# Nanobody mutants against threonylcarbamoyl-AMP synthase

Target, threonylcarbamoyl-AMP synthase from Muribaculaceae: MIIERVYDSSINTKVIERAASLLDEGRLIAYPTDVNYAIGCHALRQASIDELCRLKGIDPRRQTLSVICNDMSQAAAYARIDNTAFRILRANLPGPFTFILPASTELPKVFKGRRSVGIRIPASPVARAIAEAIDAPLLSMTATDTDGTPLGEPDEVAVSYGDRSPIAMLIDAGSRRGDLTTVVDLTDPHSPEIIRQGAGQLI

Starting nanobody, numbered sequentially rather than by an antibody scheme: QVQLQESGGGLVQPGGSLRLSCAASGSISSTYSNGWYRQAPGKQRELVAAISSSGRTNYADSVKGRFTISRDNAKNTVYLQMNSLKPEDTAVYYCTAFDNYTMRLYWGQGTQVTVSS

Predicted structure:
């Protein structure tokens, strides 16, 4: 596992380009978000999604998967966003939210079984820059210790995933609080519902 | 699969206190986040208090400083301590468990809290 340091205020584009190259090859990476560290892959590559699910012990048929997009334009390509949903998203993003929306047909069939996708546009620029560089959504699963506690420290991520893990790269952008996103069910935009209260305060 | 049962509701005078309990069948592990919601007649259900899998708490502005959520994993129980109760707190209170692994939300049956003279 290669460890590369970046700073939120001055993101090294060579590190982003290396991360994008690994993702385009189908590799897994660890990277910072605005709330914690995440493990991710290229969200349009079924084999990479399968490998990440095996690493995390997740059955993708039983769980809504979440992706990071760079901006609203990228999100609109992969989720169904009507005018009501758009107003809610614009008021709250970028920010520490996961909005559950109907998935578009542009996503792999693993998303089609549940017909929904979690959309994130994090305030932290690193994950958005990666999604921009690969021109695709970045699959996002929380990096956790063995007890399931979200990891905000890059050295803890390295300890938890470094030895026997298929993760090719960790992007170290310093500490995060180890929070979780606020999850909002927005599959019916006229009846939004918070289903997990995290760091975001829904407007 | 998690089943949740609330208890501790009832009638109380303004300024009084109640403690709600929520017993879970099955383990409330470090992978679950918990919450308390309330619904007054004719109103939409609202989140009142939340506790994350790591123990971080959040409260609605209307109850901040008066209500405290806590969790005892050994007893599989979530609590809501309600102090300085107001008539506006009258509602059915529901506990929840959110499985951060599956992203499923489980609801209890609800317990009535009535604050009146």
């Amino acid at each position: 596992m290669i460890i590369e340091r970046v700073y939120d205020s001055s993101i090294n584009t060579k590190v982003i380009e290396r991360a994008a190259s690994l993702l385009d090859e189908g590799r897994l990476i660890a990277y910072p978000t605005d709330v914690n560290y995440a493990i991710g892959c290229h969200a349009l590559r079924q084999a990479s999604i399968d490998e990440l699910c095996r690493l995390k012990g997740i059955d993708p048929r039983r769980q809504t998967l979440s992706v990071i997009c760079n901006d609203m334009s990228q999100a609109a390509a992969y989720a169904r966003i009507d005018n009501t949903a758009f107003r809610i998203l614009r008021a709250n993003l970028p920010g520490p939210f996961t909005f559950i929306l109907p998935a578009s047909t542009e996503l792999p069939k693993v998303f089609k079984g549940r017909r929904s996708v979690g959309i994130r546009i994090p305030a932290s620029p690193v994950a958005r820059a990666i999604a921009e560089a690969i021109d695709a959504p970045l699959l996002s699963m929380t990096a956790t210790d063995t007890d399931g506690t979200p990891l905000g420290e890059p050295d803890e991520v390295a300890v938890s995933y470094g030895d026997r893990s298929p993760i090719a790269m960790l992007i170290d952008a310093g500490s995060r609080r180890g929070d979780l996103t606020t999850v909002v069910d927005l599959t019916d935009p006229h009846s939004p519902e918070i289903i997990r209260q995290g760091a975001g305060q829904l407007i | 699969q998690v089943q949740l049962q609330e208890s501790g509701g009832g009638l109380v005078q303004p300024g009084g206190s109640l403690r709600l309990s929520c017993a879970a069948s099955g383990s409330i592990s470090s992978t679950y986040s918990n919450g308390w919601y309330r619904q007054a007649p004719g109103k939409q259900r609202e989140l009142v208090a939340a506790i994350s899998s790591s123990g971080r708490t959040n409260y609605a502005d209307s109850v901040k400083g008066r209500f405290t959520i806590s969790r005892d994993n050994a007893k599989n129980t979530v609590y809501l301590q309600m102090n300085s109760l107001k008539p506006e707190d009258t509602a059915v209170y529901y506990c929840t468990a959110f499985d951060n692994y599956t992203m499923r939300l489980y609801w209890g049956q609800g317990t009535q809290v009535t604050v009146s003279s």

All structures and binding effects described here are computed predictions, not measurements.

Mutant 1. L105->S changed a CDR3 leucine that lay against target I195. Predicted affinity fell, and the starting design remained the baseline. The mutant could not be placed reliably on the target. Serine is short and polar, so it probably could not replace the hydrophobic contact with isoleucine.

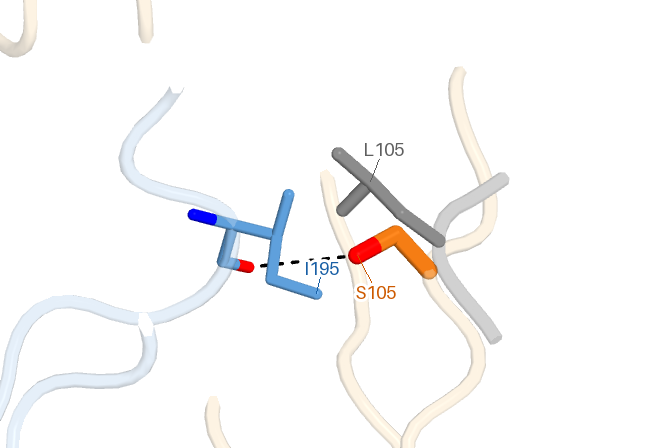
L105->S beside target I195, with the old side chain gray, the new one orange and target residues blue. Each close-up shows one of several predicted models, with close polar atoms joined by dashes; the text goes by what most predictions agree on, which may be fewer bonds.

Mutant 2. S52->T altered a CDR2 serine with no consistent target contact. Predicted binding improved, and this became the baseline. The threonine only grazed target Q197. Its extra methyl group may have filled a little space or steadied the loop.

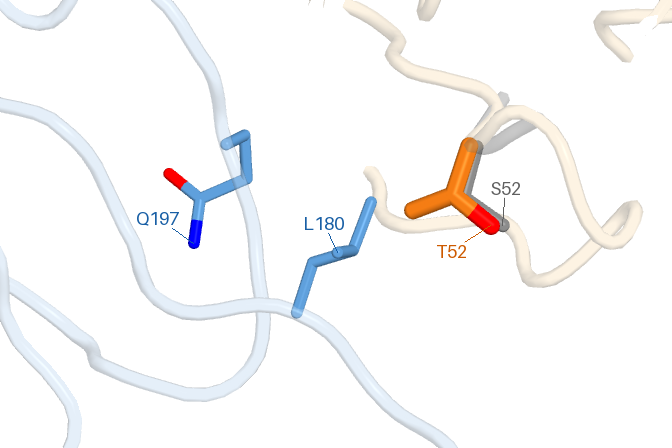
S52->T with target L180 and Q197.

Mutant 3. S53->T and L105->M were combined. In CDR2, S53 had brushed target P150 and L180, while L105 had rested on target I195. The pair was far inferior by the score and was dropped. No dependable binding position emerged, and the cost could not be assigned to either mutation.

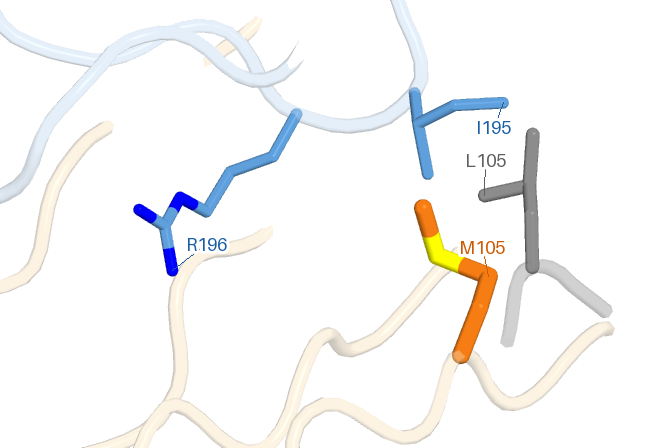
L105->M with target I195 and R196.

Mutant 4. M103->F replaced a CDR3 methionine that contacted target T64, I100 and V183. Predicted affinity rose, and the mutation was carried forward. Phenylalanine kept all three contacts and added target T98, although binder Y101 lost its packing against target I58. The broad, rigid ring probably covered this largely nonpolar patch better than a flexible chain.

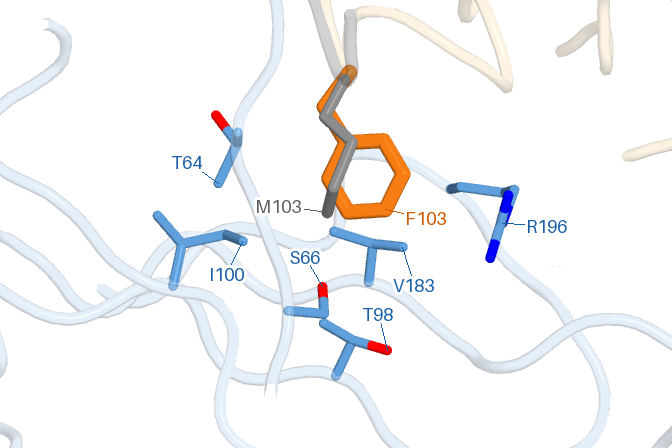
M103->F among target T64, S66, T98, I100, V183 and R196.

Mutant 5. T31->A and Y101->N were made together. T31 in CDR1 had no regular partner, while Y101 in CDR3 hydrogen-bonded through its backbone to target Q63 and also bonded to the backbone of target G148. The mutant was superior by the score and became the baseline. A31 remained out of contact, N101 only skimmed target I58 and Q63, and binder F103 lost its contact with target I100. These contacts did not explain the gain.

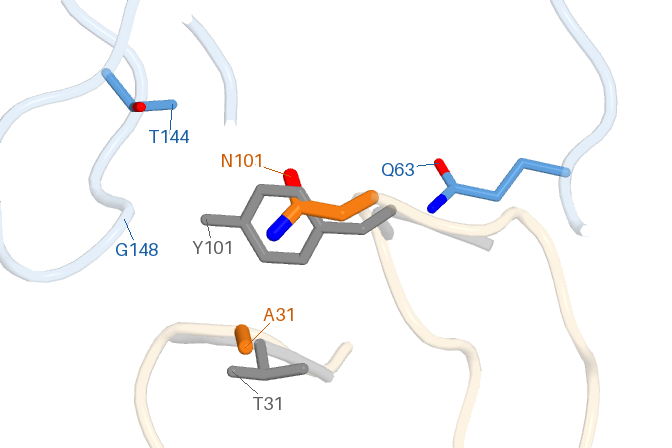
Y101->N and T31->A with target Q63, T144 and G148.

Mutant 6. F103->L exchanged the ring, which now sat on target T98 and V183, for a smaller aliphatic group. Predicted binding was reduced, so F103 stayed. Leucine packed only against target T64. Hydrophobicity alone seemed insufficient without the reach and flat face of the ring.

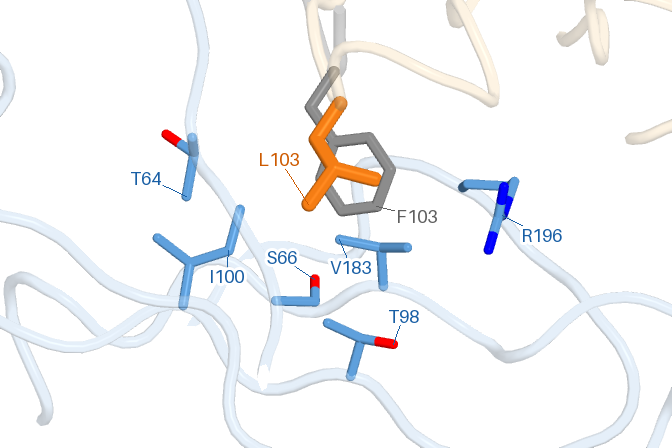
F103->L among target T64, S66, T98, I100, V183 and R196.

Mutant 7. S53->D, N100->Y and F103->Q came as a set. Binder S53 had lightly touched target L180, binder N100 had hydrogen-bonded to target R196, and F103 had covered target T98 and V183. Predicted affinity fell sharply, and none was kept. The modelled placement was uncertain. A charge beside leucine, a bulky group beside arginine and a polar amide on the nonpolar patch could each have contributed.

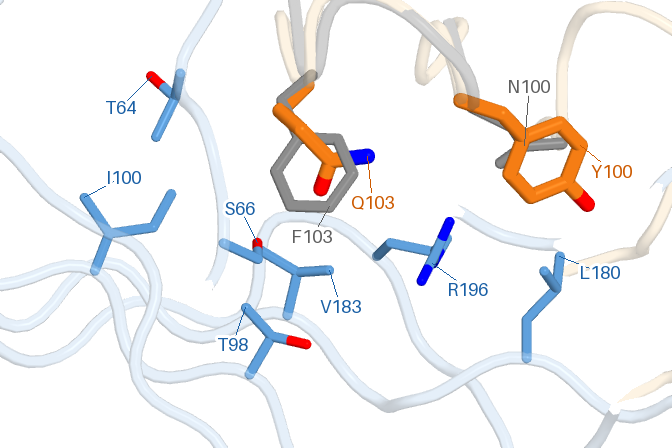
F103->Q and N100->Y laid onto the earlier design's pose, with target T64, S66, T98, I100, L180, V183 and R196.

Mutant 8. F98->L and T102->G shortened two CDR3 side chains. F98 had spanned target V183, I195 and R196, and T102 had leaned on target Q63. Predicted binding was greatly reduced, and the baseline stood. No trustworthy complex was obtained. Losing the ring may have removed central packing, and glycine may have loosened the loop, but the effects were not separated.

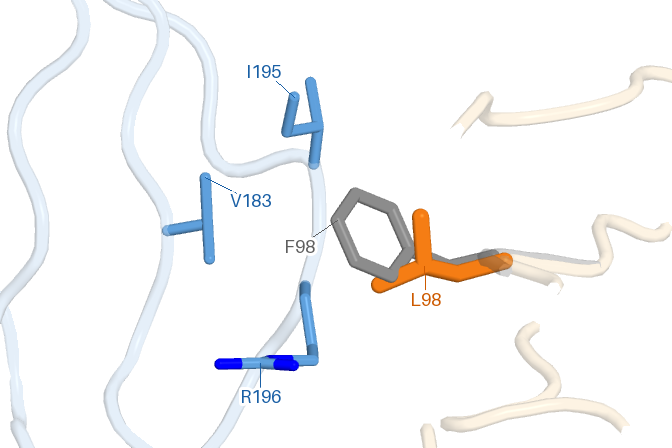
F98->L laid onto the earlier design's pose, with target V183, I195 and R196.

Mutant 9. L105->D put an acid in place of the leucine on target I195. By the score it was far inferior, and it was discarded. As with serine, the nanobody had no reliable placement. A carboxylate gives up favorable contact with water when it meets a hydrocarbon side chain, which probably made it a poor match for I195.

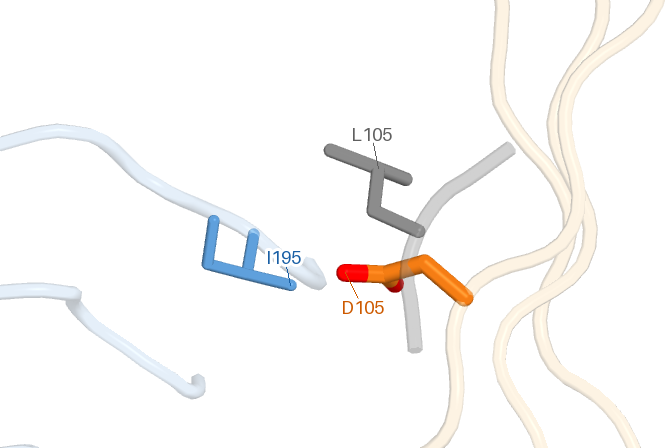
L105->D beside target I195.

Mutant 10. F103->I substituted a beta-branched residue for the ring on target T98 and V183. Predicted affinity dropped steeply, and phenylalanine was retained. Isoleucine made only marginal contact with target T64. With its bulk close to the backbone, it probably reached the patch even less well than leucine.

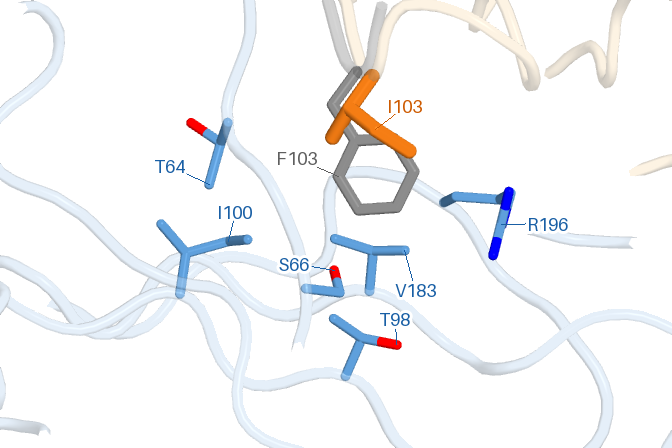
F103->I among target T64, S66, T98, I100, V183 and R196.

Mutant 11. N58->D, D99->N and N100->D swapped amides and acids. Binder N58 in CDR2 had packed against target Q197 and hydrogen-bonded to target Q201. In CDR3, D99 had no lasting contact and N100 hydrogen-bonded to target R196. Predicted binding improved, and all three entered the baseline. D58 kept both contacts, N99 stayed free of the target, and D100 formed a salt bridge with R196. That charge pairing was the likeliest reason, although no mutant isolated it.

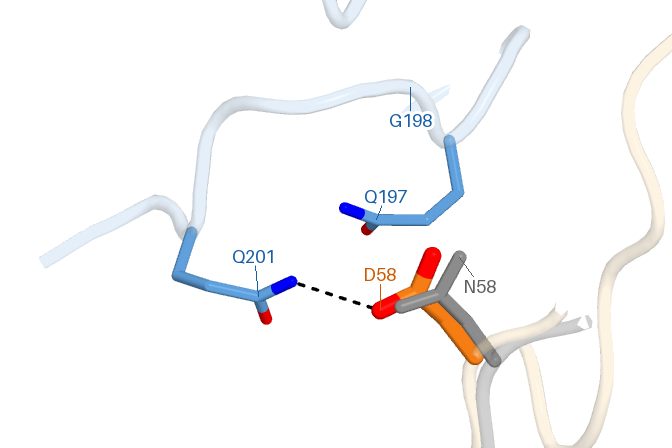
N58->D with target Q197, G198 and Q201.

Mutant 12. S54->G removed a CDR2 side chain that grazed target G178 and D179. Predicted binding was essentially unchanged, and the baseline kept serine. Glycine had no steady partner, suggesting that the light contact had contributed little.

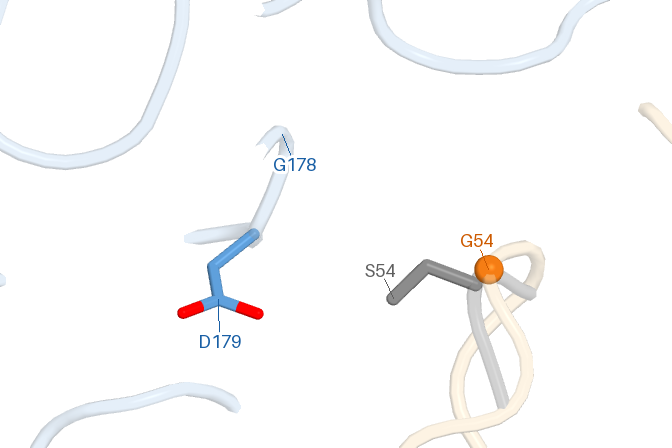
S54->G with target G178 and D179.

Mutant 13. F98->V, N101->I and T102->L placed three aliphatic residues in CDR3. F98 had contacted target V183, I195 and R196, N101 had brushed target K56 and I58, and T102 had rested on target Q63. The combination was far inferior by the score and was not kept. V98 retained I195 and R196 but lost V183. I101 packed on target I58, L102 on target R62 and Q63, and binder S54 gained a hydrogen bond to the target G178 backbone. However, the salt bridge from framework R45 to target E193 disappeared, as did the contact of F103 with target T64. The added contacts apparently did not offset these losses, which could not be traced to one mutation.

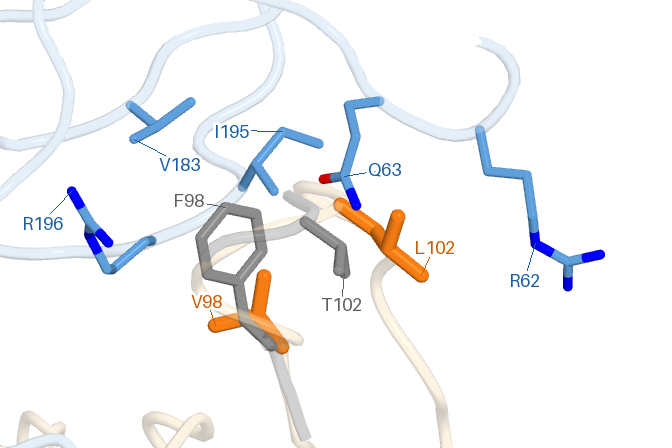
F98->V and T102->L with target R62, Q63, V183, I195 and R196.

Mutant 14. S54->G was paired with R104->Q. S54 had skimmed target G178 and D179, and R104 in CDR3 had sat near another positive charge, target R62. Predicted affinity stayed about level, so the baseline was retained. G54 made no consistent contact, and Q104 just reached R62. Any repulsion between the arginines was probably weak.

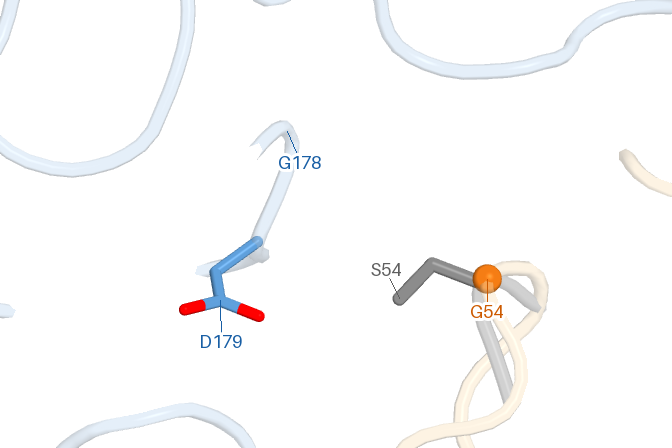
S54->G beside target G178 and D179.

Mutant 15. Y32->I, S54->G and L105->A were introduced together. Y32 in CDR1 had no stable contact, S54 had lightly touched target G178 and D179, and L105 had packed against target I195. Predicted binding was reduced, and the set was dropped. I32 settled on target P150 and L180, G54 grazed target T149, and A105 scarcely reached I195. Binder F103 regained target I100, but binder R104 came near the like charge of target R114. Binder S30 lost its hydrogen bond to the target D147 backbone, and T102 left target Q63. Since S54->G alone had been neutral, the other two were the likelier causes, and a cost from L105->A would fit the earlier results at that position.

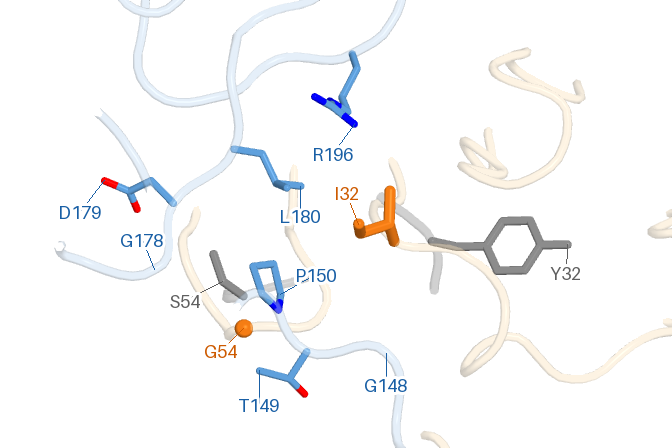
Y32->I and S54->G with target G148, T149, P150, G178, D179, L180 and R196.

Mutant 16. R104->Q, this time alone, removed the positive charge near target R62. The mutant was neither clearly superior nor inferior by the score, and R104 stayed. Glutamine found no regular partner. Again the charge appeared to matter little, perhaps because water screened it.

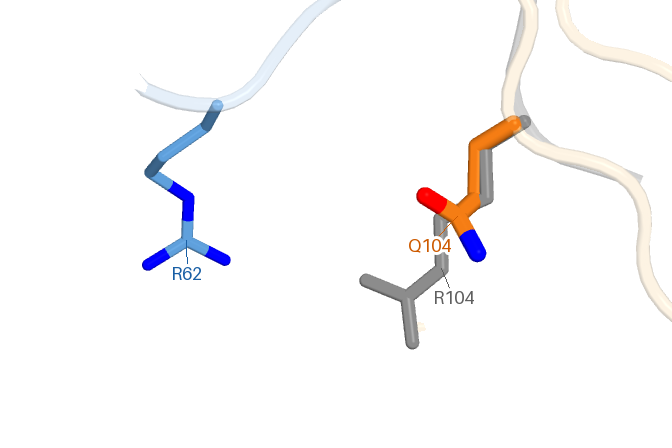
R104->Q with target R62.

Mutant 17. S53->R put a long, charged side chain where serine had brushed target P150 and L180. Predicted affinity fell a long way, and the baseline was kept. Arginine packed against target G148 and P150 and hydrogen-bonded to the G148 backbone. The new contacts did not explain the loss, though a bulky, charged group may have been hard to accommodate against this loop.

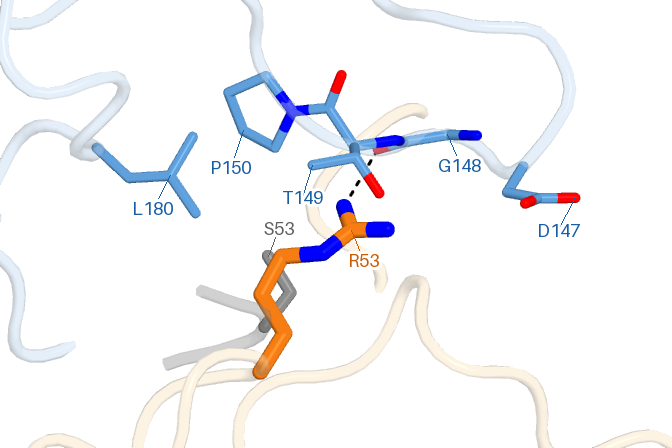
S53->R with target D147, G148, T149, P150 and L180.

The best design overall was mutant 11, which carried T31->A, S52->T, N58->D, D99->N, N100->D, Y101->N and M103->F. It was far superior to the start by the score, and its interface was predicted with confidence.

Final nanobody: QVQLQESGGGLVQPGGSLRLSCAASGSISSAYSNGWYRQAPGKQRELVAAITSSGRTDYADSVKGRFTISRDNAKNTVYLQMNSLKPEDTAVYYCTAFNDNTFRLYWGQGTQVTVSS

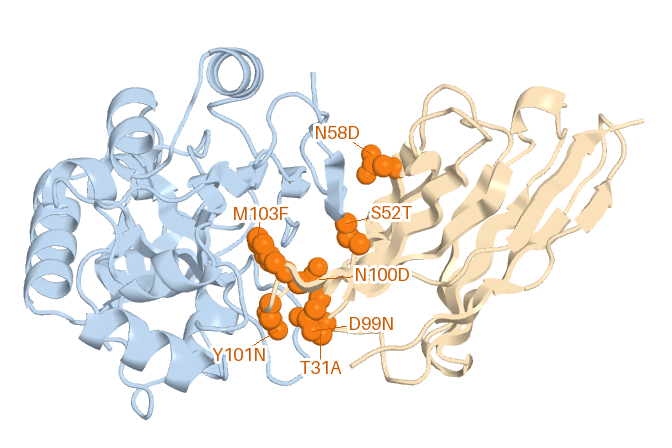
The final complex, with the target pale blue, the binder pale orange and side chains that differ from the start as orange spheres.

The predictions favored a hydrophobic CDR3 core against the target's strands: phenylalanine at binder 103 on T64, T98 and V183, phenylalanine at 98 on V183, I195 and R196, and leucine at 105 on I195. The ring at 103 outperformed methionine, leucine and isoleucine. Evidence for F98 came only from combined mutations.

Around that core, the preferred design paired binder D100 with target R196, binder R45 with target E193 and binder R56 with target D179. Binder D58 hydrogen-bonded to target Q201, and binder S30 and Y37 to the backbones of target D147 and I194. Of these binder positions, only 58 and 100 were varied. Threonine was favored over serine at binder 52, while the changes tried at 54 and 104 made little difference.

The predictions argued against small polar or acidic residues at binder 105, smaller side chains at 103 and probably 98, and enlarging serine 53, where only arginine was tested alone. Added contacts at the edge did not by themselves raise predicted affinity.